# Tuning a nanobody against an actinomycete calcium-binding protein

The target was a calcium-binding protein from Actinomycetota, possibly a single domain of it. The site examined comprised helical residues together with neighbouring loop and strand segments.

Target sequence: MHSDDDLDELIERIAVDAYGDEGYWCFLQAIENETTSPIPATLVGVPVHLTGIDFDGDERRGLVANVERDGHATTISILDIALPDPQQTTAHVIAAYQRWLGLT

Starting nanobody: QVQLVESGGGLVQAGGSLRLSCAASGRTSSIKAMGWFRQAPGKEREFVAAINFGDDSTYYADSVKGRFTISRDNAKNTVYLQMNSLKPEDTAVYYCAARLLETKNYYLEKRYAYWGQGTQVTVSS

Backbone model:
Amino acid sequence: MHSDDDLDELIERIAVDAYGDEGYWCFLQAIENETTSPIPATLVGVPVHLTGIDFDGDERRGLVANVERDGHATTISILDIALPDPQQTTAHVIAAYQRWLGLT
Amino acid sequence: QVQLVESGGGLVQAGGSLRLSCAASGRTSSIKAMGWFRQAPGKEREFVAAINFGDDSTYYADSVKGRFTISRDNAKNTVYLQMNSLKPEDTAVYYCAARLLETKNYYLEKRYAYWGQGTQVTVSS
Repeated sequence: MHSDDDLDELIERIAVDAYGDEGYWCFLQAIENETTSPIPATLVGVPVHLTGIDFDGDERRGLVANVERDGHATTISILDIALPDPQQTTAHVIAAYQRWLGLT
Repeated sequence: QVQLVESGGGLVQAGGSLRLSCAASGRTSSIKAMGWFRQAPGKEREFVAAINFGDDSTYYADSVKGRFTISRDNAKNTVYLQMNSLKPEDTAVYYCAARLLETKNYYLEKRYAYWGQGTQVTVSS
């Protein structure tokens, strides 16, 4: 469980001085630092493996997740996956990213 | 934002040397690393070298290791690529790039937020 105050503190540590799209790069670094890929995830309830995170400069998509299932790989918005495993740090940083998007 | 301007390209005979420079300007305090990529005619752009601004560690593509040296001027936001023992295969447009990430994968061009316009290096046989 992550309180809004906890998330706002984390956002501030990650991206308080970011300019323009620099916030996306800051969150990418933070999520990568906490994540040892591959990890299990779900895509709209379907089990997948999260194999990596990226940002290709497109603010409409934002951060993207590389996912794999049954030998098929694809890239989707990180907002479309859920982490069923309570690796709290990775999930916590993704939650902060989601909240950061809502504040802007 | 950040602007990157390359200089030092040109024509050189095989076995010769060139030194490329890349000057960064603008909001440069956010830069965590800089690197060089190159693109030969008809080929995909490929990683050449990178330097981490935090600890000055350097990374090189296997094809240039031992011949090229990346360095920077700590007093300026300028990065250099010393290219020795040049071969015709080194002929390419060389691009300077800057990234806002401290993490690994310096070879991945998608991880670089800012790019220069490129400078031509031509190595004649």

All structures and outcomes were computed, and none was confirmed by experiment. Numbering runs sequentially along each chain, and residues belong to the nanobody unless assigned to the target. Each design was built on the best so far, the incumbent. The first incumbent was the starting nanobody, which had no reliably modelled binding pose.

## Isoleucine in place of Arg27, phenylalanine in place of Leu100, tyrosine in place of Ala113

This design was predicted to grip the target less firmly than the incumbent. Adding hydrophobic bulk to the binding loops CDR1 and CDR3 produced no dependable pose.

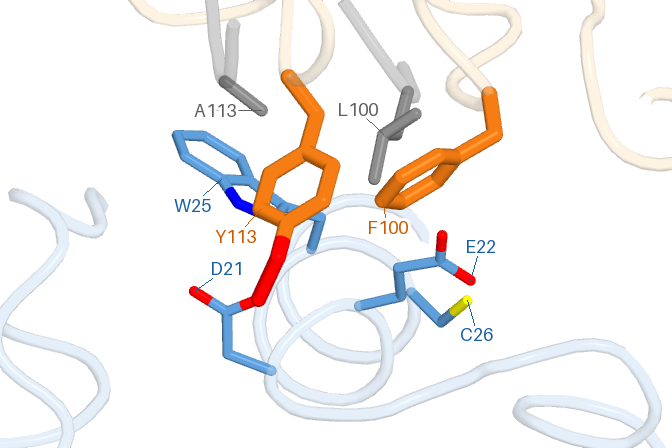
Phe100 and Tyr113 near target Asp21, Glu22, Trp25 and Cys26, with old side chains gray, new ones orange and target residues blue. These views use one predicted model apiece and draw its polar contacts as dashes; the text goes by what most predictions agree on, which may be fewer bonds.

## Tyrosine in place of Leu101, tryptophan in place of Arg111

Predicted affinity came out behind. With two new aromatics in CDR3, the placement remained too uncertain to interpret.

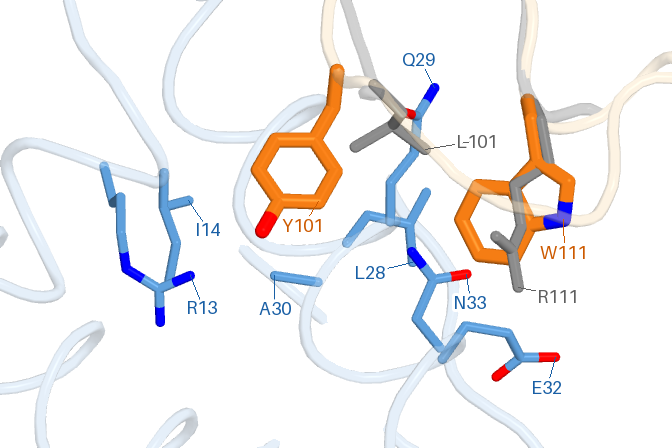
Tyr101 and Trp111 near target Leu28, Gln29 and Glu32, with the old binder superimposed on the new pose.

## Tyrosine in place of Ser30, histidine in place of Arg111

These swaps produced a loss in modelled binding. They enlarged a CDR1 side chain and removed a CDR3 charge, leaving the pose unresolved.

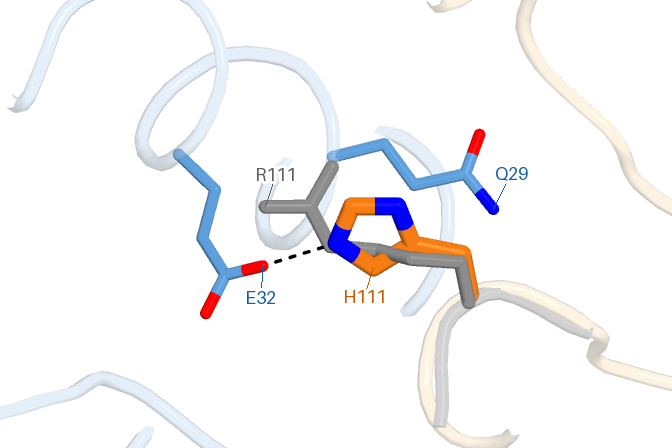
His111 near target Gln29 and Glu32, with the old binder superimposed.

## Arginine in place of Thr103, tryptophan in place of Arg111

The design was predicted to be an inferior binder. Relocating a positive charge within CDR3 yielded no trustworthy contacts.

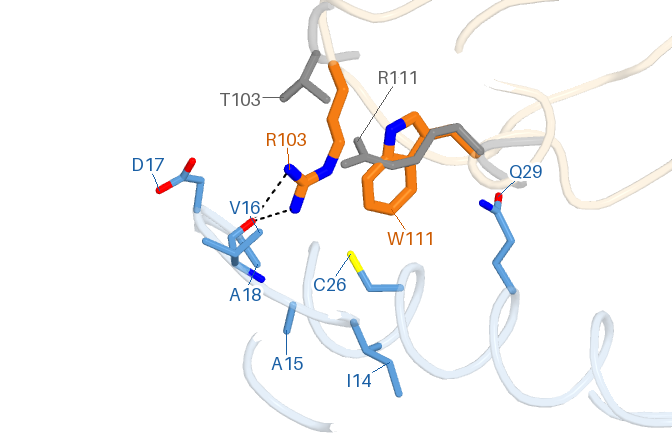
Arg103 and Trp111 near target Ile14 to Ala18, Cys26 and Gln29, with the old binder superimposed.

## Isoleucine in place of Arg111, phenylalanine in place of Tyr112, leucine in place of Ala113

This variant lost on predicted affinity. Its more hydrophobic CDR3 also failed to settle on the target, and the starting nanobody remained the incumbent.

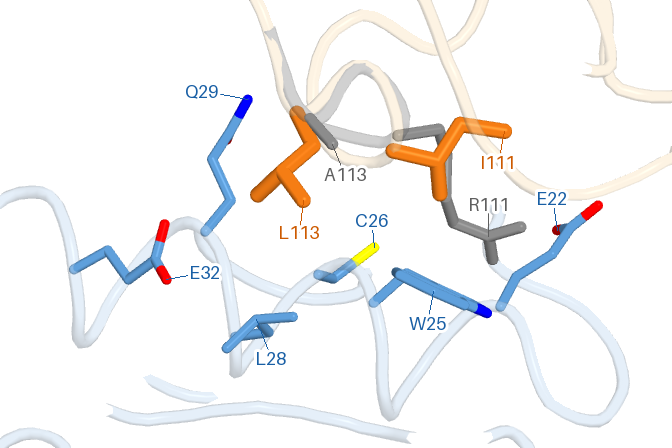
Ile111 and Leu113 near target Glu22, Trp25, Gln29 and Glu32, with the old binder superimposed.

## Arginine in place of Ser30, threonine in place of Glu102, tryptophan in place of Tyr112

The design was predicted to grip far more firmly and became the incumbent. A well-defined pose emerged. In CDR1, Arg30 formed a salt bridge with target Glu22, packed against target Ala18 and hydrogen-bonded to the target's Val16 backbone. In CDR3, Thr102 hydrogen-bonded to target Gln29 through both backbone and side chain, while Trp112 only grazed target Trp25.

Adding a positive charge and removing a negative one plausibly suited this acidic surface, although no swap could be credited alone.

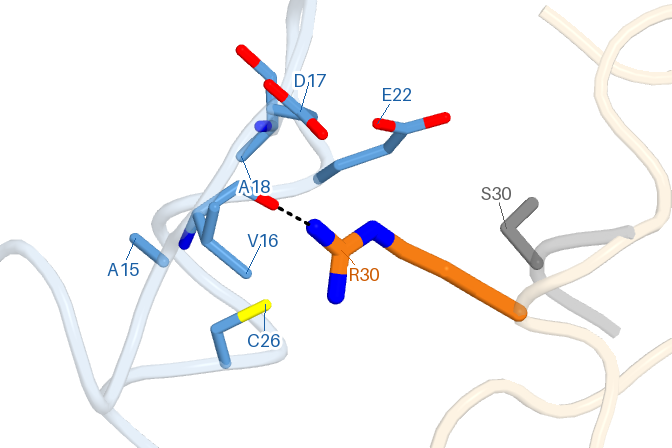
Arg30 replacing serine near target Val16, Ala18 and Glu22.

## Serine in place of Arg30, serine in place of Thr102, aspartate in place of Asn105, arginine in place of Lys110

Computed affinity came out behind the incumbent's. Ser30 gave up the salt bridge and backbone hydrogen bond, only brushing target Glu22. Ser102 retained the bonds to target Gln29, Arg110 retained lysine's salt bridge to target Asp54, and position 105 stayed out of steady contact. Position 30 was therefore the likeliest source of the loss in this background.

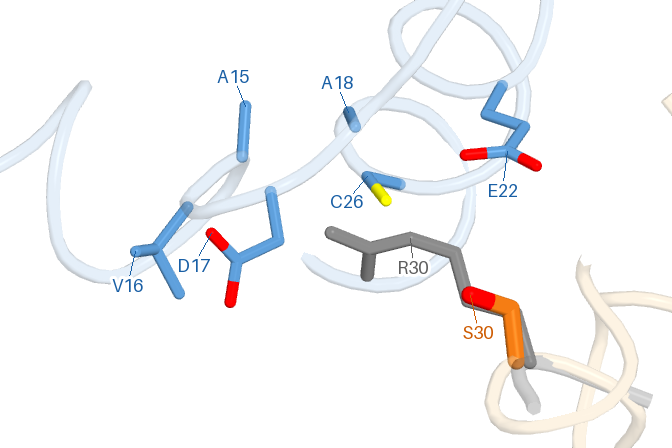
Ser30 replacing arginine near target Val16, Ala18 and Glu22.

## Asparagine in place of Arg27, leucine in place of Ala113

These swaps caused a large loss in predicted binding, and the pose became unreliable. Arg27 had formed a salt bridge with target Glu22, packed against target Tyr19 and hydrogen-bonded to the target's Asp17 backbone. Asparagine lacks that charge and reach. Ala113 had rested on target Trp25, where leucine may have been too bulky.

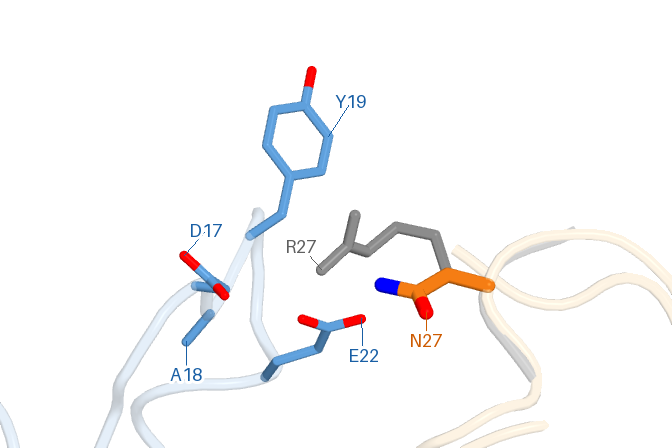
Asn27 near target Asp17, Tyr19 and Glu22, superimposed on the incumbent's pose.

## Phenylalanine in place of Arg27, tyrosine in place of Leu101, phenylalanine in place of Trp112

The modelled binder was far inferior and had no dependable pose. Phenylalanine could not reproduce Arg27's polar bonds. Leu101 had nestled against target Trp25, Leu28 and Gln29, a surface that a rigid ring might fit poorly. Trp112 had little contact to lose.

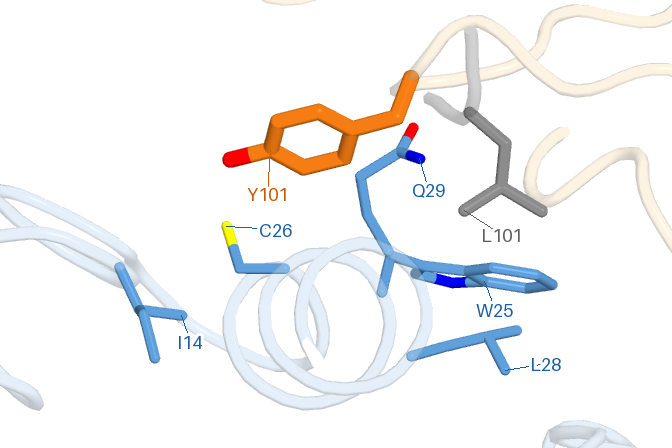
Tyr101 near target Trp25, Leu28 and Gln29, superimposed on the incumbent's pose.

## Phenylalanine in place of Ser29, arginine in place of Tyr114

This variant won on predicted affinity and became the incumbent. At the end of CDR3, Arg114 replaced tyrosine's hydrogen bond to target Asp21 with a salt bridge. Position 29 made no steady contact before or after, and Arg30 stopped packing against target Ala18. The new charge pair was the probable, though unisolated, source of the gain.

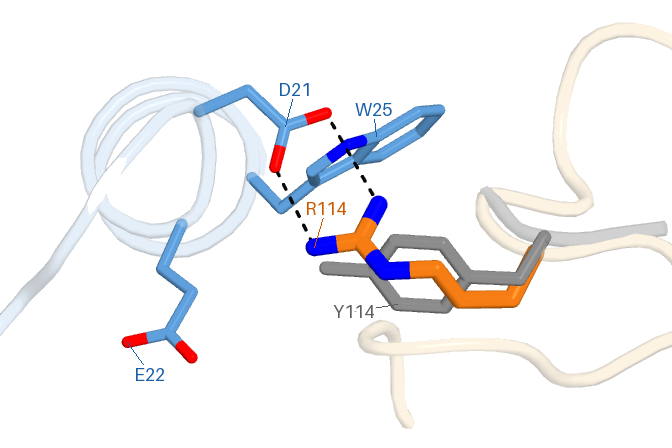
Arg114 replacing tyrosine near target Asp21, Glu22 and Trp25.

## Methionine in place of Leu101, isoleucine in place of Thr102, glutamine in place of Arg111

The design was predicted to grip far less firmly, and its placement became uncertain. Arg111 had made salt bridges to target Glu32 and Asp54 and a hydrogen bond to the target's Ile53 backbone. Neutral glutamine cannot form salt bridges. Isoleucine removed the hydroxyl facing target Gln29, and methionine reshaped the side chain that had packed against target Trp25.

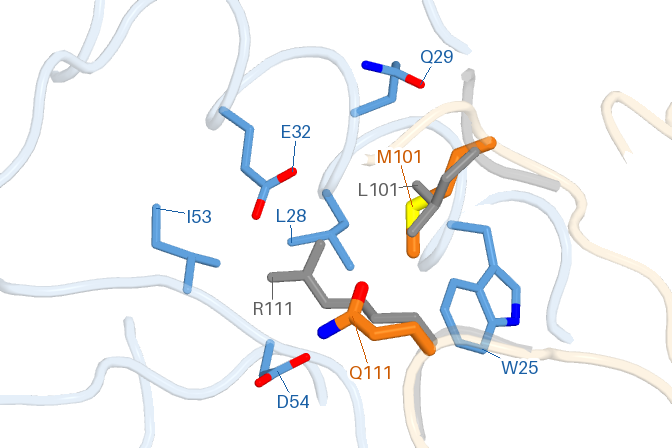
Met101 and Gln111 near target Trp25, Leu28, Glu32 and Asp54, superimposed on the incumbent's pose.

## Threonine in place of Arg27, histidine in place of Leu101, phenylalanine in place of Thr102, leucine in place of Ala113

Predicted affinity came out far behind, with no credible pose. The swaps removed a charge paired with target Glu22 and a hydroxyl bonded to target Gln29, and altered two residues lying against target Trp25. Their effects could not be separated.

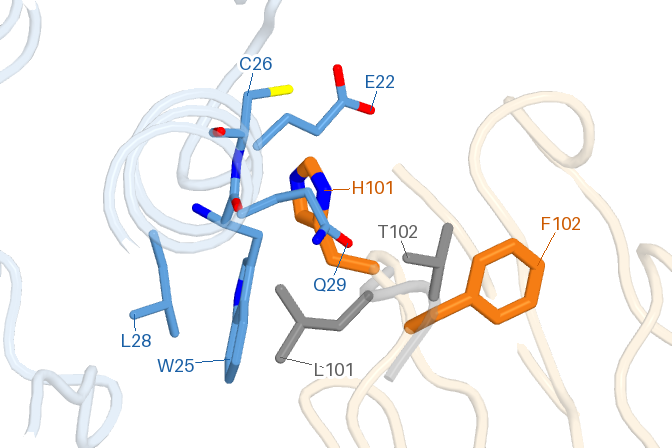
His101 and Phe102 near target Trp25, Leu28 and Gln29, superimposed on the incumbent's pose.

## Serine in place of Arg30, arginine in place of Lys110, tyrosine in place of Trp112

These swaps produced about no net change in modelled binding, and the incumbent was kept. Ser30 lost arginine's polar bonds but still packed against target Glu22. Arg110 held target Asp54, and Tyr112 made no steady contact.

Elsewhere, Thr102 stopped packing against target Gln29, while Leu100 reached target Glu22 and Thr103 hydrogen-bonded to target Glu32. Those additions, or the presence of Arg114, may have made Arg30 dispensable here.

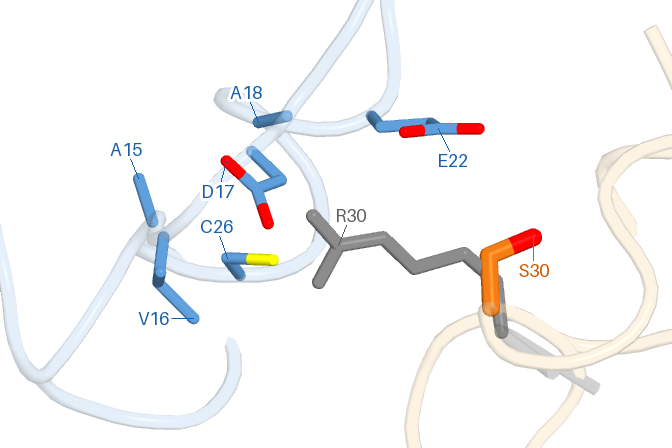
Ser30 replacing arginine beside target Val16, Asp17 and Glu22.

## Serine in place of Arg30, serine in place of Gly54, tyrosine in place of Trp112, tyrosine in place of Arg114

The design was predicted to be far inferior. Ser30 hydrogen-bonded to target Glu22, and neither Ser54 in CDR2 nor Tyr112 made steady contact. Tyr114 surrendered the salt bridge to target Asp21 and only skimmed target Glu22.

Leu100 and Thr103 gained the same contacts as in the preceding design, so those alone were insufficient. Losing both arginines probably mattered, although an indirect effect of Ser54 could not be excluded.

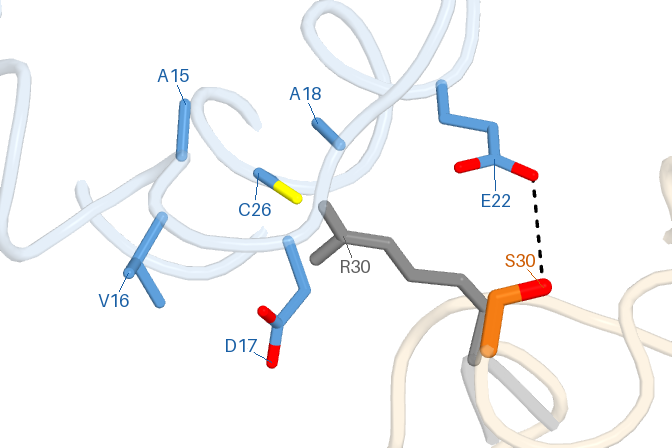
Ser30 in place of arginine among target Val16, Ala18 and Glu22.

## Serine in place of Arg27, asparagine in place of Leu100, glutamine in place of Arg111

This variant lost heavily on predicted affinity and had no reliable pose. It removed the arginines paired with target Glu22, Glu32 and Asp54, and put a polar amide where Leu100 had packed against target Trp25.

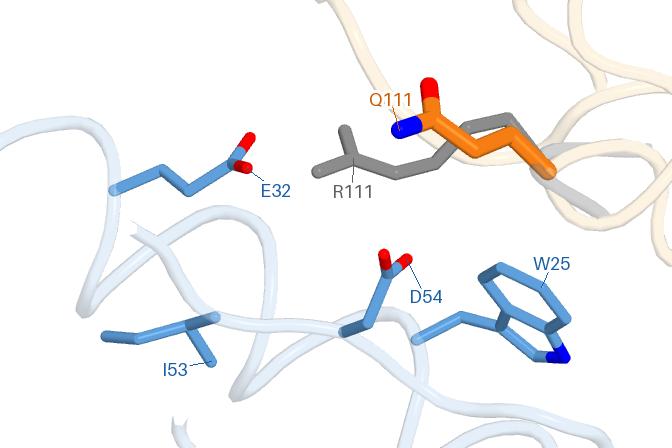
Gln111 near target Glu32, Ile53 and Asp54, superimposed on the incumbent's pose.

## Threonine in place of Met34, asparagine in place of Thr103, aspartate in place of Asn105, arginine in place of Lys110

The design was predicted to grip more firmly, and all four swaps were retained. Thr103 had only brushed target Gln29 and Glu32, whereas Asn103, whose amide can donate and accept hydrogen bonds, bonded to both. Arg110 preserved the salt bridge to target Asp54, and positions 34 and 105 made no steady contact. Asn103 offered the clearest explanation, but was not tested alone.

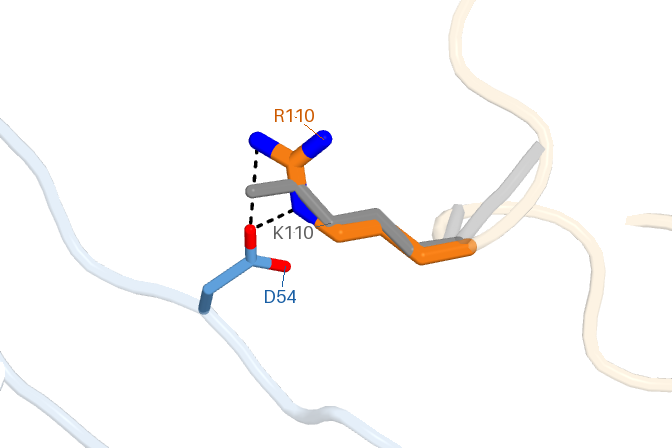
Arg110 replacing lysine beside target Asp54.

## What the target favors

That last design was the best overall, with a confidently modelled interface and far stronger predicted binding than the start.

Final nanobody: QVQLVESGGGLVQAGGSLRLSCAASGRTFRIKATGWFRQAPGKEREFVAAINFGDDSTYYADSVKGRFTISRDNAKNTVYLQMNSLKPEDTAVYYCAARLLTNKDYYLERRWARWGQGTQVTVSS

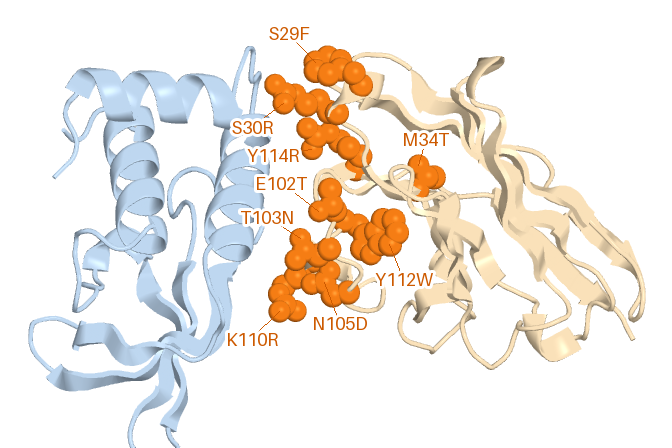
The final complex, with the target pale blue, the nanobody pale orange and changed side chains as orange spheres.

The predictions favored long, positively charged side chains facing the target's acids. Arg27 and Arg30 paired with target Glu22 and the nearby loop backbone, Arg114 with target Asp21, Arg111 with target Glu32 and Asp54, and arginine or lysine at 110 with target Asp54. They also favored Leu100, Leu101 and a small Ala113 against target Trp25, a small hydroxyl residue at 102 for target Gln29, and asparagine at 103 to span target Gln29 and Glu32.

The predictions argued against neutralizing Arg27 or Arg111, putting bulky rings at 101 or 102, enlarging Ala113, or giving up Arg30 and Arg114 together. Because every design combined several swaps, these preferences remained inferences.